User: The target is the DUF3781 domain-containing protein from Loigolactobacillus backii.

Target sequence: MLTQVTELGHCKGSEIKEYLQKKLSHISSLNSLKHEITNSVCYTLLVYNRINKKLKKAFTNHQIEDLVKACINDADSILKKGKNYYVNCSNPGISLTINANNYRVITANNLC

Starting nanobody, numbered sequentially along the chain: EVQLVESGGGLVQAGGSLRLSCVASGIDVKRSFYAWYRQPPGNERDWVATIMSRSSIYADSVKGRFTVSRDNAKNTLYLQMNSLEPEDTATYYCWDLMNNIWGQGTLVTVSS

Computed backbone of the complex, before any changes:
């Protein structure tokens, strides 16, 4: 978790602590959002076919739900734009669009 | 062509351990997500664990007992199974999420 910091009461230690706290706060914020979305996502009957069409795959409904949860948990970024979350997984290159108010999965796209 | 071959299954006593392997060919394992599923006799396939680019997630029933890992140099996924219970008896499959490819499965039998 924390790196070794052995120097007591020095300005150097204070600067390192502040840097680590900023890093941990950012990671915690993204992880908190991942948990919020993962616990709330829902699917309309039509979205399964849309996702298969967009990704050019023939997944079952359960496979799509597993893929969506995996992408949310491994996302590089989650951006809220308008009424939607855009969940980006640069590897393997998928973006999810999820309604930020009701957590419906709207679509998925391959990232070029 | 992409192929997945599982191995390492067998008969083990309750409380024992096994490590399953899933060797991929025709793709680098680092370019996809991989999941382990299991199919108990007479039942449907159940999700066990998924390994992603930066993290892994587990079904509640195996959390703390099973560990999924990846060796990119050997192009192999592993499932380390500890503290095995008779309820873990199943055929175990690996699944390449992004390519939607399944392996043939490997049978694990846990005797009481």
């Amino acid at each position: 978790m924390l790196t070794q910091v052995t120097e007591l009461g020095h300005c150097k230690g204070s600067e390192i602590k502040e840097y680590l706290q900023k890093k941990l706060s950012h990671i915690s914020s993204l992880n908190s959002l991942k948990h919020e979305i993962t616990n709330s996502v829902c699917y309309t009957l039509l979205v399964y076919n849309r996702i298969n069409k967009k990704l050019k795959k023939a997944f079952t409904n359960h496979q799509i739900e597993d893929l969506v949860k995996a992408c949310i948990n491994d996302a590089d970024s989650i951006l809220k734009k308008g009424k939607n979350y855009y969940v980006n997984c640069s590897n393997p290159g998928i973006s999810l669009t999820i309604n930020a108010n009701n957590y419906r999965v709207i679509t998925a796209n391959n990232l070029c | 062509e992409v192929q997945l071959v599982e191995s390492g299954g067998g008969l083990v006593q309750a409380g024992g351990s096994l490590r399953l392997s899933c060797v991929a060919s025709g793709i680098d394992v680092k370019r996809s997500f991989y999941a382990w599923y299991r199919q108990p006799p007479g039942n449907e396939r159940d999700w066990v664990a998924t390994i992603m680019s930066r993290s892994s997630i587990y079904a509640d029933s195996v959390k703390g007992r099973f560990t999924v890992s990846r060796d990119n140099a050997k192009n192999t996924l592993y499932l380390q199974m500890n503290s095995l219970e008779p309820e873990d008896t199943a055929t175990y499959y690996c699944w390449d999420l992004m390519n939607n490819i399944w392996g043939q499965g490997t049978l694990v039998t846990v005797s009481s």

Reply: All the structures and outcomes here are computed predictions, not laboratory measurements.

User: What does D28T do in the binder's CDR1?

Reply: It ranks lower than the starting design, which remains the incumbent. D28 has no consistent contact with the target, yet with threonine the complex cannot be modelled reliably. The contacts don't explain this.

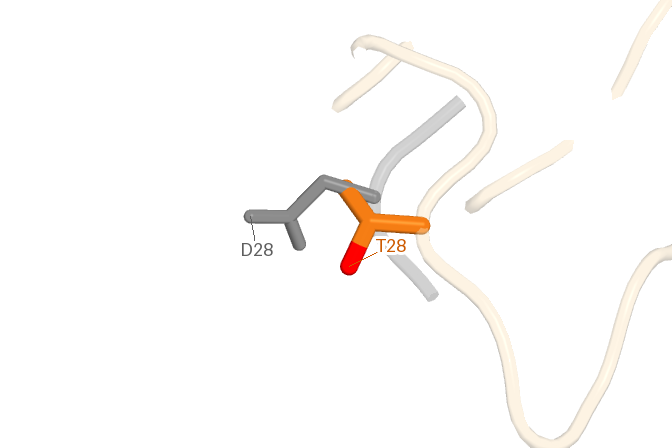
D28T, with no target residue near enough to draw; close-ups show old side chains in gray, new ones in orange and target residues in blue. Throughout, dashed lines are the polar contacts of just the one model drawn; some don't hold up in repeat predictions, and the text doesn't count them.

User: What about T50V/W95R, in CDR2 and CDR3?

Reply: That ranks far lower, and its placement on the target is uncertain. T50 only grazes target A70, while W95 rests against target F59 and Q63. Trading a broad aromatic ring for a flexible, charged chain could undo that packing, though valine may share the blame.

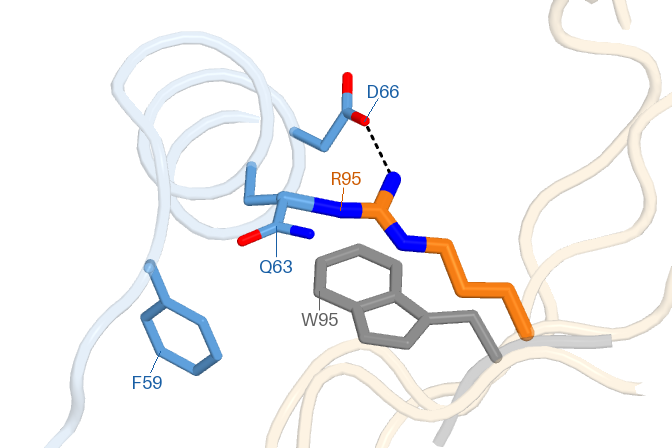
W95R beside target F59, Q63 and D66.

User: And S53I in CDR2?

Reply: This variant ranks far higher and becomes the incumbent. Serine hydrogen-bonds to target N91 and its backbone; isoleucine lies against N91 instead, keeping the backbone hydrogen bond to target D74. Nonpolar bulk seems to be worth more here than the hydroxyl's bonds.

Nearby, binder R54 is no longer close to the like charge of target K34, which may help, although it loses a hydrogen bond to the D74 backbone. Binder M52 also loses its packing with target N73.

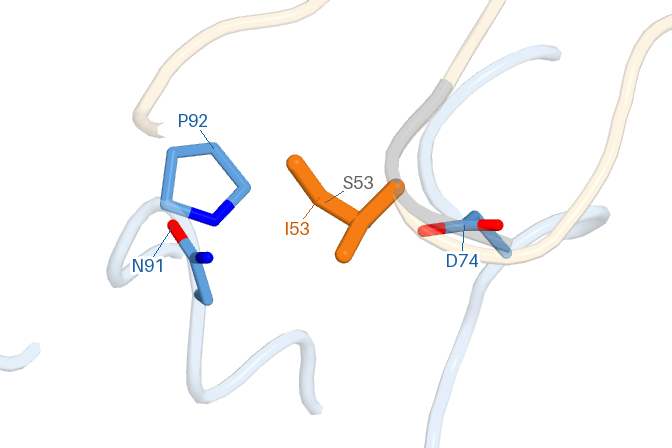
S53I with target D74, N91 and P92.

User: How does R31F/F33T fare in CDR1?

Reply: Far lower than the incumbent, with no dependable binding arrangement. R31 merely brushes target N91 and P92, but F33 nestles among target A70, C71, D74 and P92. Threonine is probably too small to fill the ring's place, although the two substitutions aren't separated.

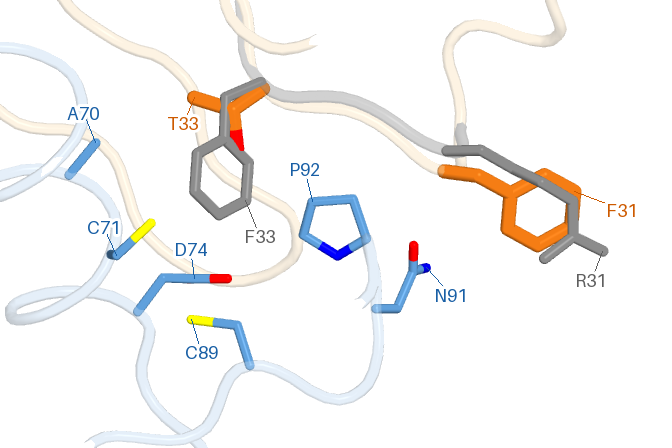
F33T and R31F laid onto the earlier design's pose, with target A70, C71, D74, C89, N91 and P92.

User: What happens with M52H in CDR2?

Reply: It ranks far lower. Methionine lies against A70 and D74 on a target helix, whereas the histidine variant finds no convincing position. A rigid, polar ring may fit poorly where a flexible, nonpolar chain can follow the surface.

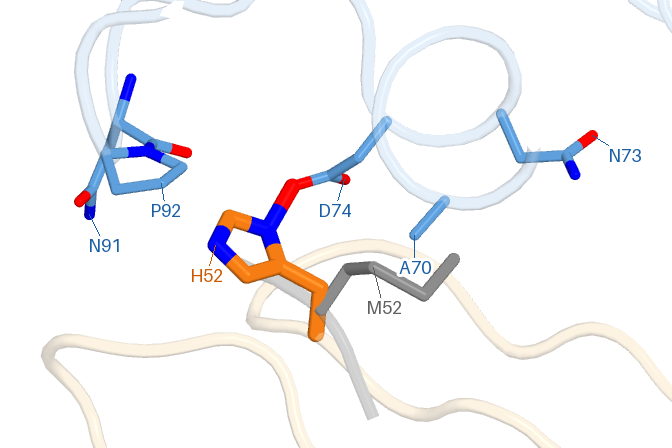
M52H near target A70, N73, D74, N91 and P92.

User: Next is R54H/I57L, both in CDR2.

Reply: The pair ranks higher and is carried forward. H54 keeps arginine's backbone hydrogen bond and packing with target D74 but gives up contact with target D76. Binder L57 settles against target N73, which isoleucine hardly reaches. Leucine's different branching may suit the helix surface, but either substitution could account for the gain.

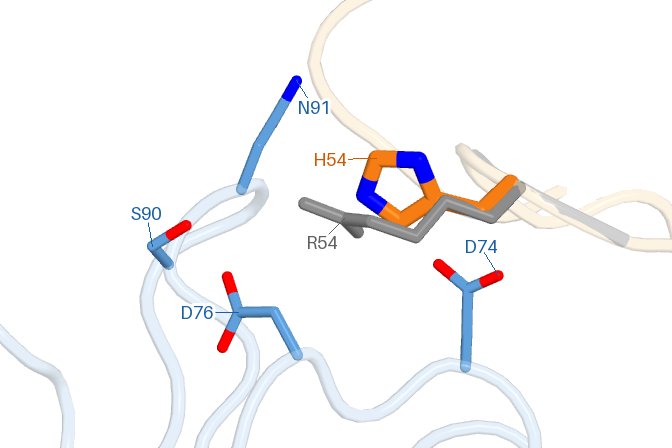
R54H alongside target D74, D76, S90 and N91.

User: What of K30L/M98Y, in CDR1 and CDR3?

Reply: These rank far lower. Position 30 keeps its backbone hydrogen bond to target N91. Y98 sits against target P92 and I94, as methionine does, and adds a hydrogen bond to target N110. Binder F33 also picks up target C89 and N91, and binder M52 regains target N73. The contacts don't account for the drop, a reminder that having more of them need not improve a design.

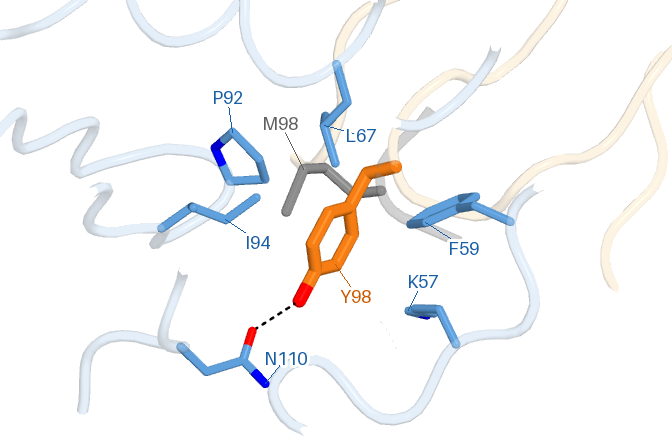
M98Y among target K57, F59, L67, P92, I94 and N110.

User: Does S32K in CDR1 change the ranking?

Reply: Yes, it ranks far lower, and the prediction settles on no clear arrangement. Serine makes only glancing contact with target P92. A long, charged lysine might crowd the loop next to binder F33, but that is an inference.

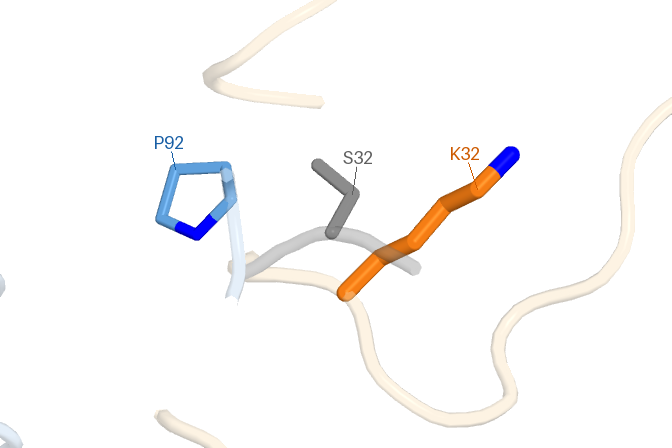
S32K next to target P92.

User: And K30I/R31H, in the same loop?

Reply: The ranking is about level, so the incumbent stays. Position 30 still bonds to target N91 through its backbone, which needs no particular side chain. H31 skims target N91 and P92 just as arginine does. Neither positive charge appears essential.

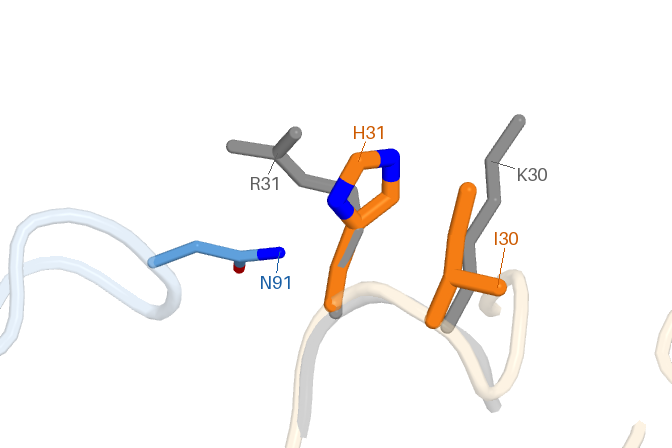
K30I and R31H with target N91.

User: How about R31N/L57Y, across CDR1 and CDR2?

Reply: That combination ranks far lower. Position 31 remains at the fringe of target N91 and P92. At binder position 57, leucine's packing against target N73 gives way to faint contacts with target K69, A70 and N73. The larger ring may sit poorly on the helix, though an effect of R31N cannot be excluded.

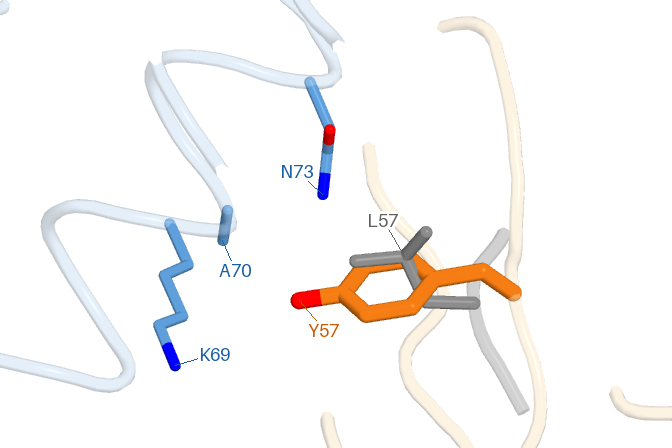
L57Y by target K69, A70 and N73.

User: What comes of S32I/M52N, also in those loops?

Reply: A far lower rank, with no trustworthy model of the complex. Isoleucine adds bulk where serine just reaches target P92, and the short, polar asparagine replaces a methionine that covers target A70 and D74. Either could be responsible, since a single substitution at each position also ranks far lower.

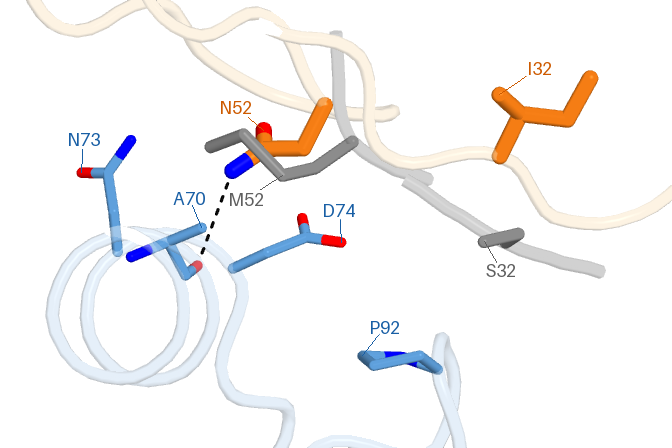
M52N and S32I with target A70, N73, D74 and P92.

User: Where does R31N/N100I land, changing CDR1 and CDR3?

Reply: It ranks far below the incumbent, and how it would dock is unclear. R31 is peripheral, but N100 hydrogen-bonds to target Q63 and the backbone of target A58 while leaning on target F59. Isoleucine lacks the amide for such bonding. Still, both variants containing R31N fall far, so N100I cannot be singled out.

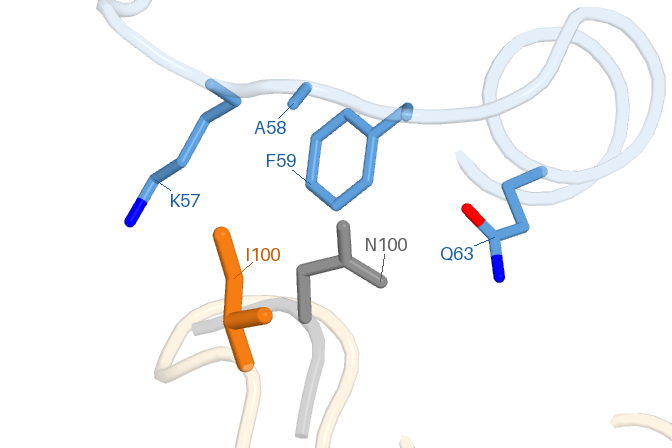
N100I near target K57, A58, F59 and Q63.

User: What does S55T do in CDR2?

Reply: It ranks about the same and isn't kept. The backbone hydrogen bond to target D74 persists, while serine's side-chain bond to D74 is replaced by threonine packing against it. The exchange appears roughly even.

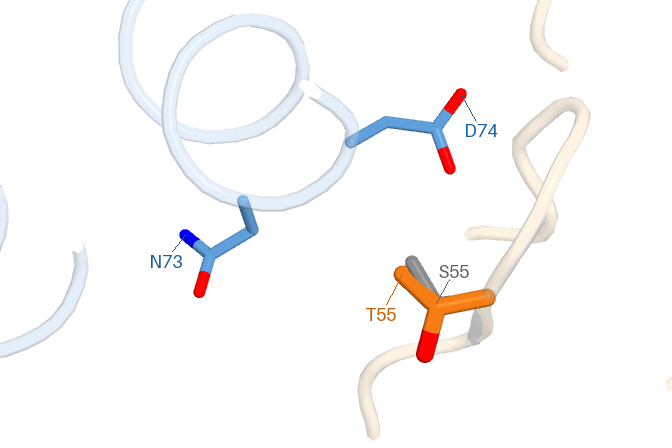
S55T beside target N73 and D74.

User: And I53T/L97Q, in CDR2 and CDR3?

Reply: This one ranks lower. T53 retains the packing on target N91 and the backbone bond to target D74, and restores hydrogen bonds to N91. Q97 only brushes target F59, D66, L67 and A70, whereas leucine sits firmly against L67. Binder H54 gains a hydrogen bond to target D76, and the binder's M98 backbone gains one to target K57. These polar additions apparently don't repay the loss of nonpolar side chains at one or both sites.

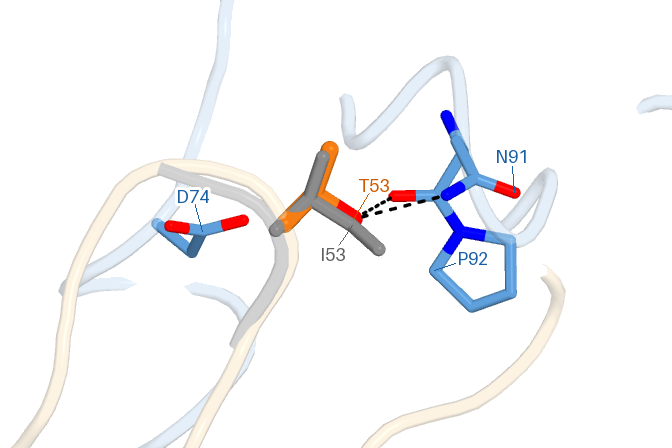
I53T with target D74, N91 and P92.

User: How does M52Y in CDR2 compare?

Reply: It ranks far lower. Methionine's contact with target A70 and D74 gives way to a complex that cannot be placed with confidence. Together with the histidine result, this suggests the site prefers a slender, flexible chain to a ring.

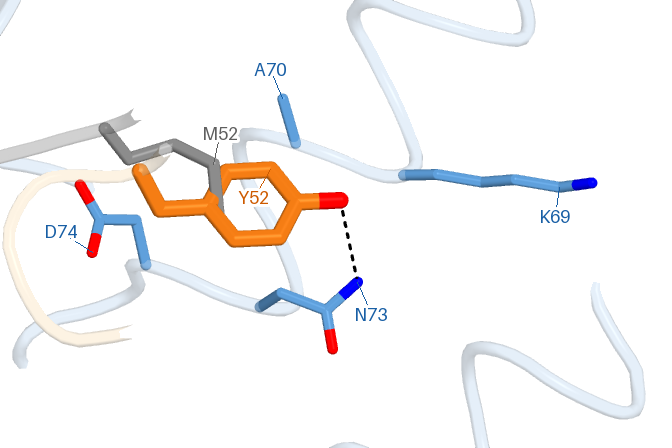
M52Y near target K69, A70, N73 and D74.

User: What about I53S/N99G, in CDR2 and CDR3?

Reply: The variant ranks far lower. Serine hydrogen-bonds to target N91 and keeps the backbone bond to target D74, but isoleucine's packing is gone. Position 99 scarcely meets target K57 before or after. New contacts from binder F33 to target N91 and from the binder's M98 backbone to target K57 don't rescue it. The drop agrees with S53I's gain on its own, though glycine may also loosen CDR3.

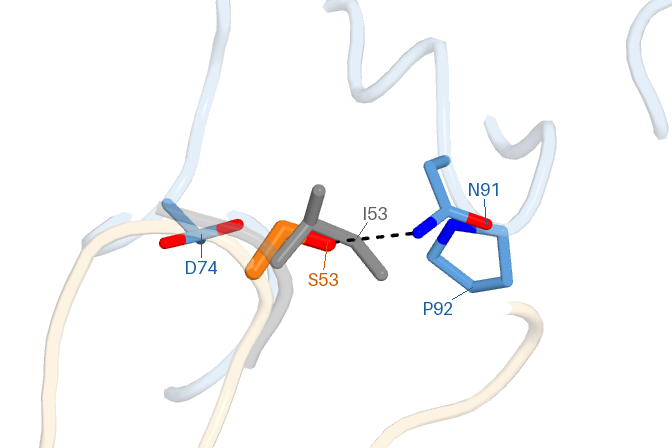
I53S with target D74, N91 and P92.

User: And L97G alone, in CDR3?

Reply: It ranks far lower, leaving the binder's position in doubt. Leucine makes a hydrophobic contact with target L67, and glycine has no side chain to offer. The resulting gap, perhaps with added loop flexibility, is a likely cause.

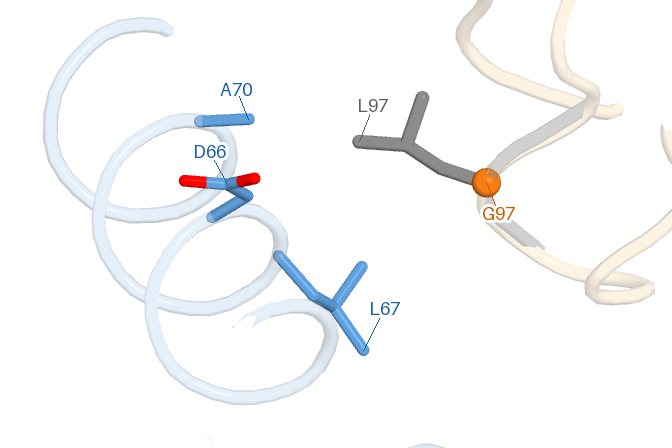
L97G laid onto the earlier design's pose, with target D66, L67 and A70.

User: What is the result of K30I/L97M, in CDR1 and CDR3?

Reply: It ranks higher and takes over as the incumbent. I30 preserves the backbone hydrogen bond to target N91. M97 keeps leucine's contact with target L67 and extends to target D66, plausibly because its unbranched chain reaches farther. K30I makes little difference when paired with R31H, which points toward L97M without isolating it.

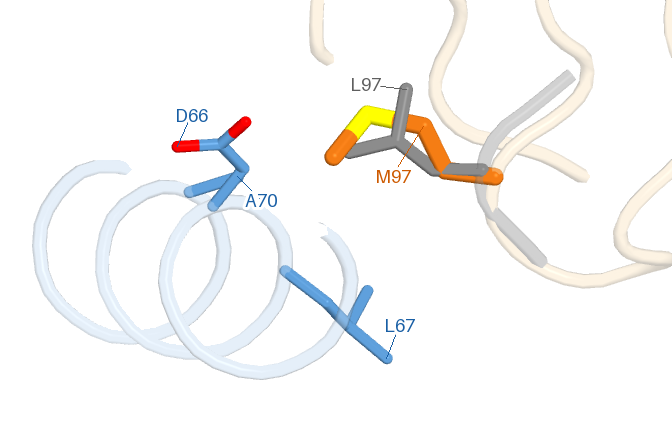
L97M against target D66, L67 and A70.

User: How does M52R/S55Q do in CDR2?

Reply: It ranks far lower. R52 forms a salt bridge with target D74, bonds to the backbone of target N73 and lies along both, but loses methionine's contact with target A70. Q55 has none of serine's hydrogen bonds to D74, and binder H54 loses its hold on D74 too. The salt bridge seems a poor trade for the loop's grip, whichever substitution disturbs it.

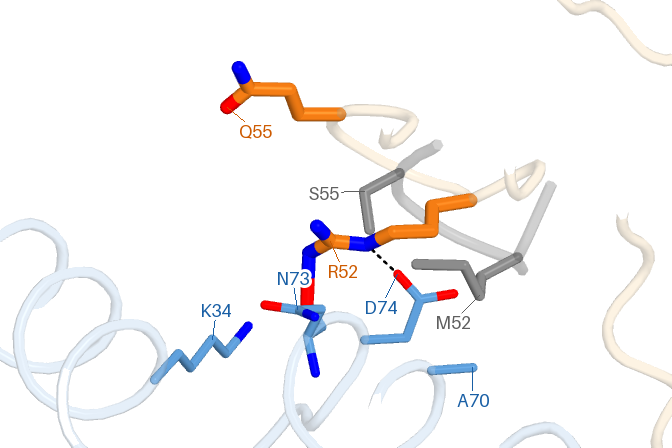
M52R and S55Q with target K34, A70, N73 and D74.

User: Which design is best overall, and what does this target want from a binder?

Reply: The best carries K30I/S53I/R54H/I57L/L97M. It ranks far higher than the start, and its interface is predicted with confidence.

Final sequence: EVQLVESGGGLVQAGGSLRLSCVASGIDVIRSFYAWYRQPPGNERDWVATIMIHSSLYADSVKGRFTVSRDNAKNTLYLQMNSLEPEDTATYYCWDMMNNIWGQGTLVTVSS

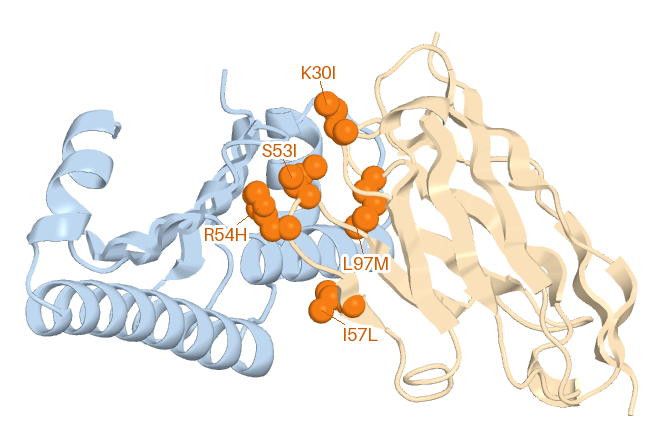
The whole final complex, with the target in pale blue, the binder in pale orange and side chains that differ from the start as orange spheres.

The predictions favor a CDR2 that holds target D74 through the backbone of binder positions 53 to 55, with a small serine or threonine at 55. Around it they favor nonpolar side chains: isoleucine at 53 against target N91, the clearest single gain, and flexible methionine at 52 against target A70. H54 and L57, the latter on target N73, are favored as a pair.

In CDR3, they favor methionine or leucine at 97 on target L67. The best design also retains W95 on target F59 and Q63, M98 on target P92 and I94, and the hydrogen-bonding amide of N100. Elsewhere it keeps aromatic F33 between the target helix and P92, framework Y37 bonded to target D66, and the backbone bond from position 30 to target N91. The evidence for these is less direct, since none is changed alone and Y37 is never varied.

The predictions argue against rings or polar residues at binder position 52, bulk at 32, loss of the side chain at 97, and threonine in place of D28. They also discourage giving up nonpolar packing merely to add hydrogen bonds or a salt bridge.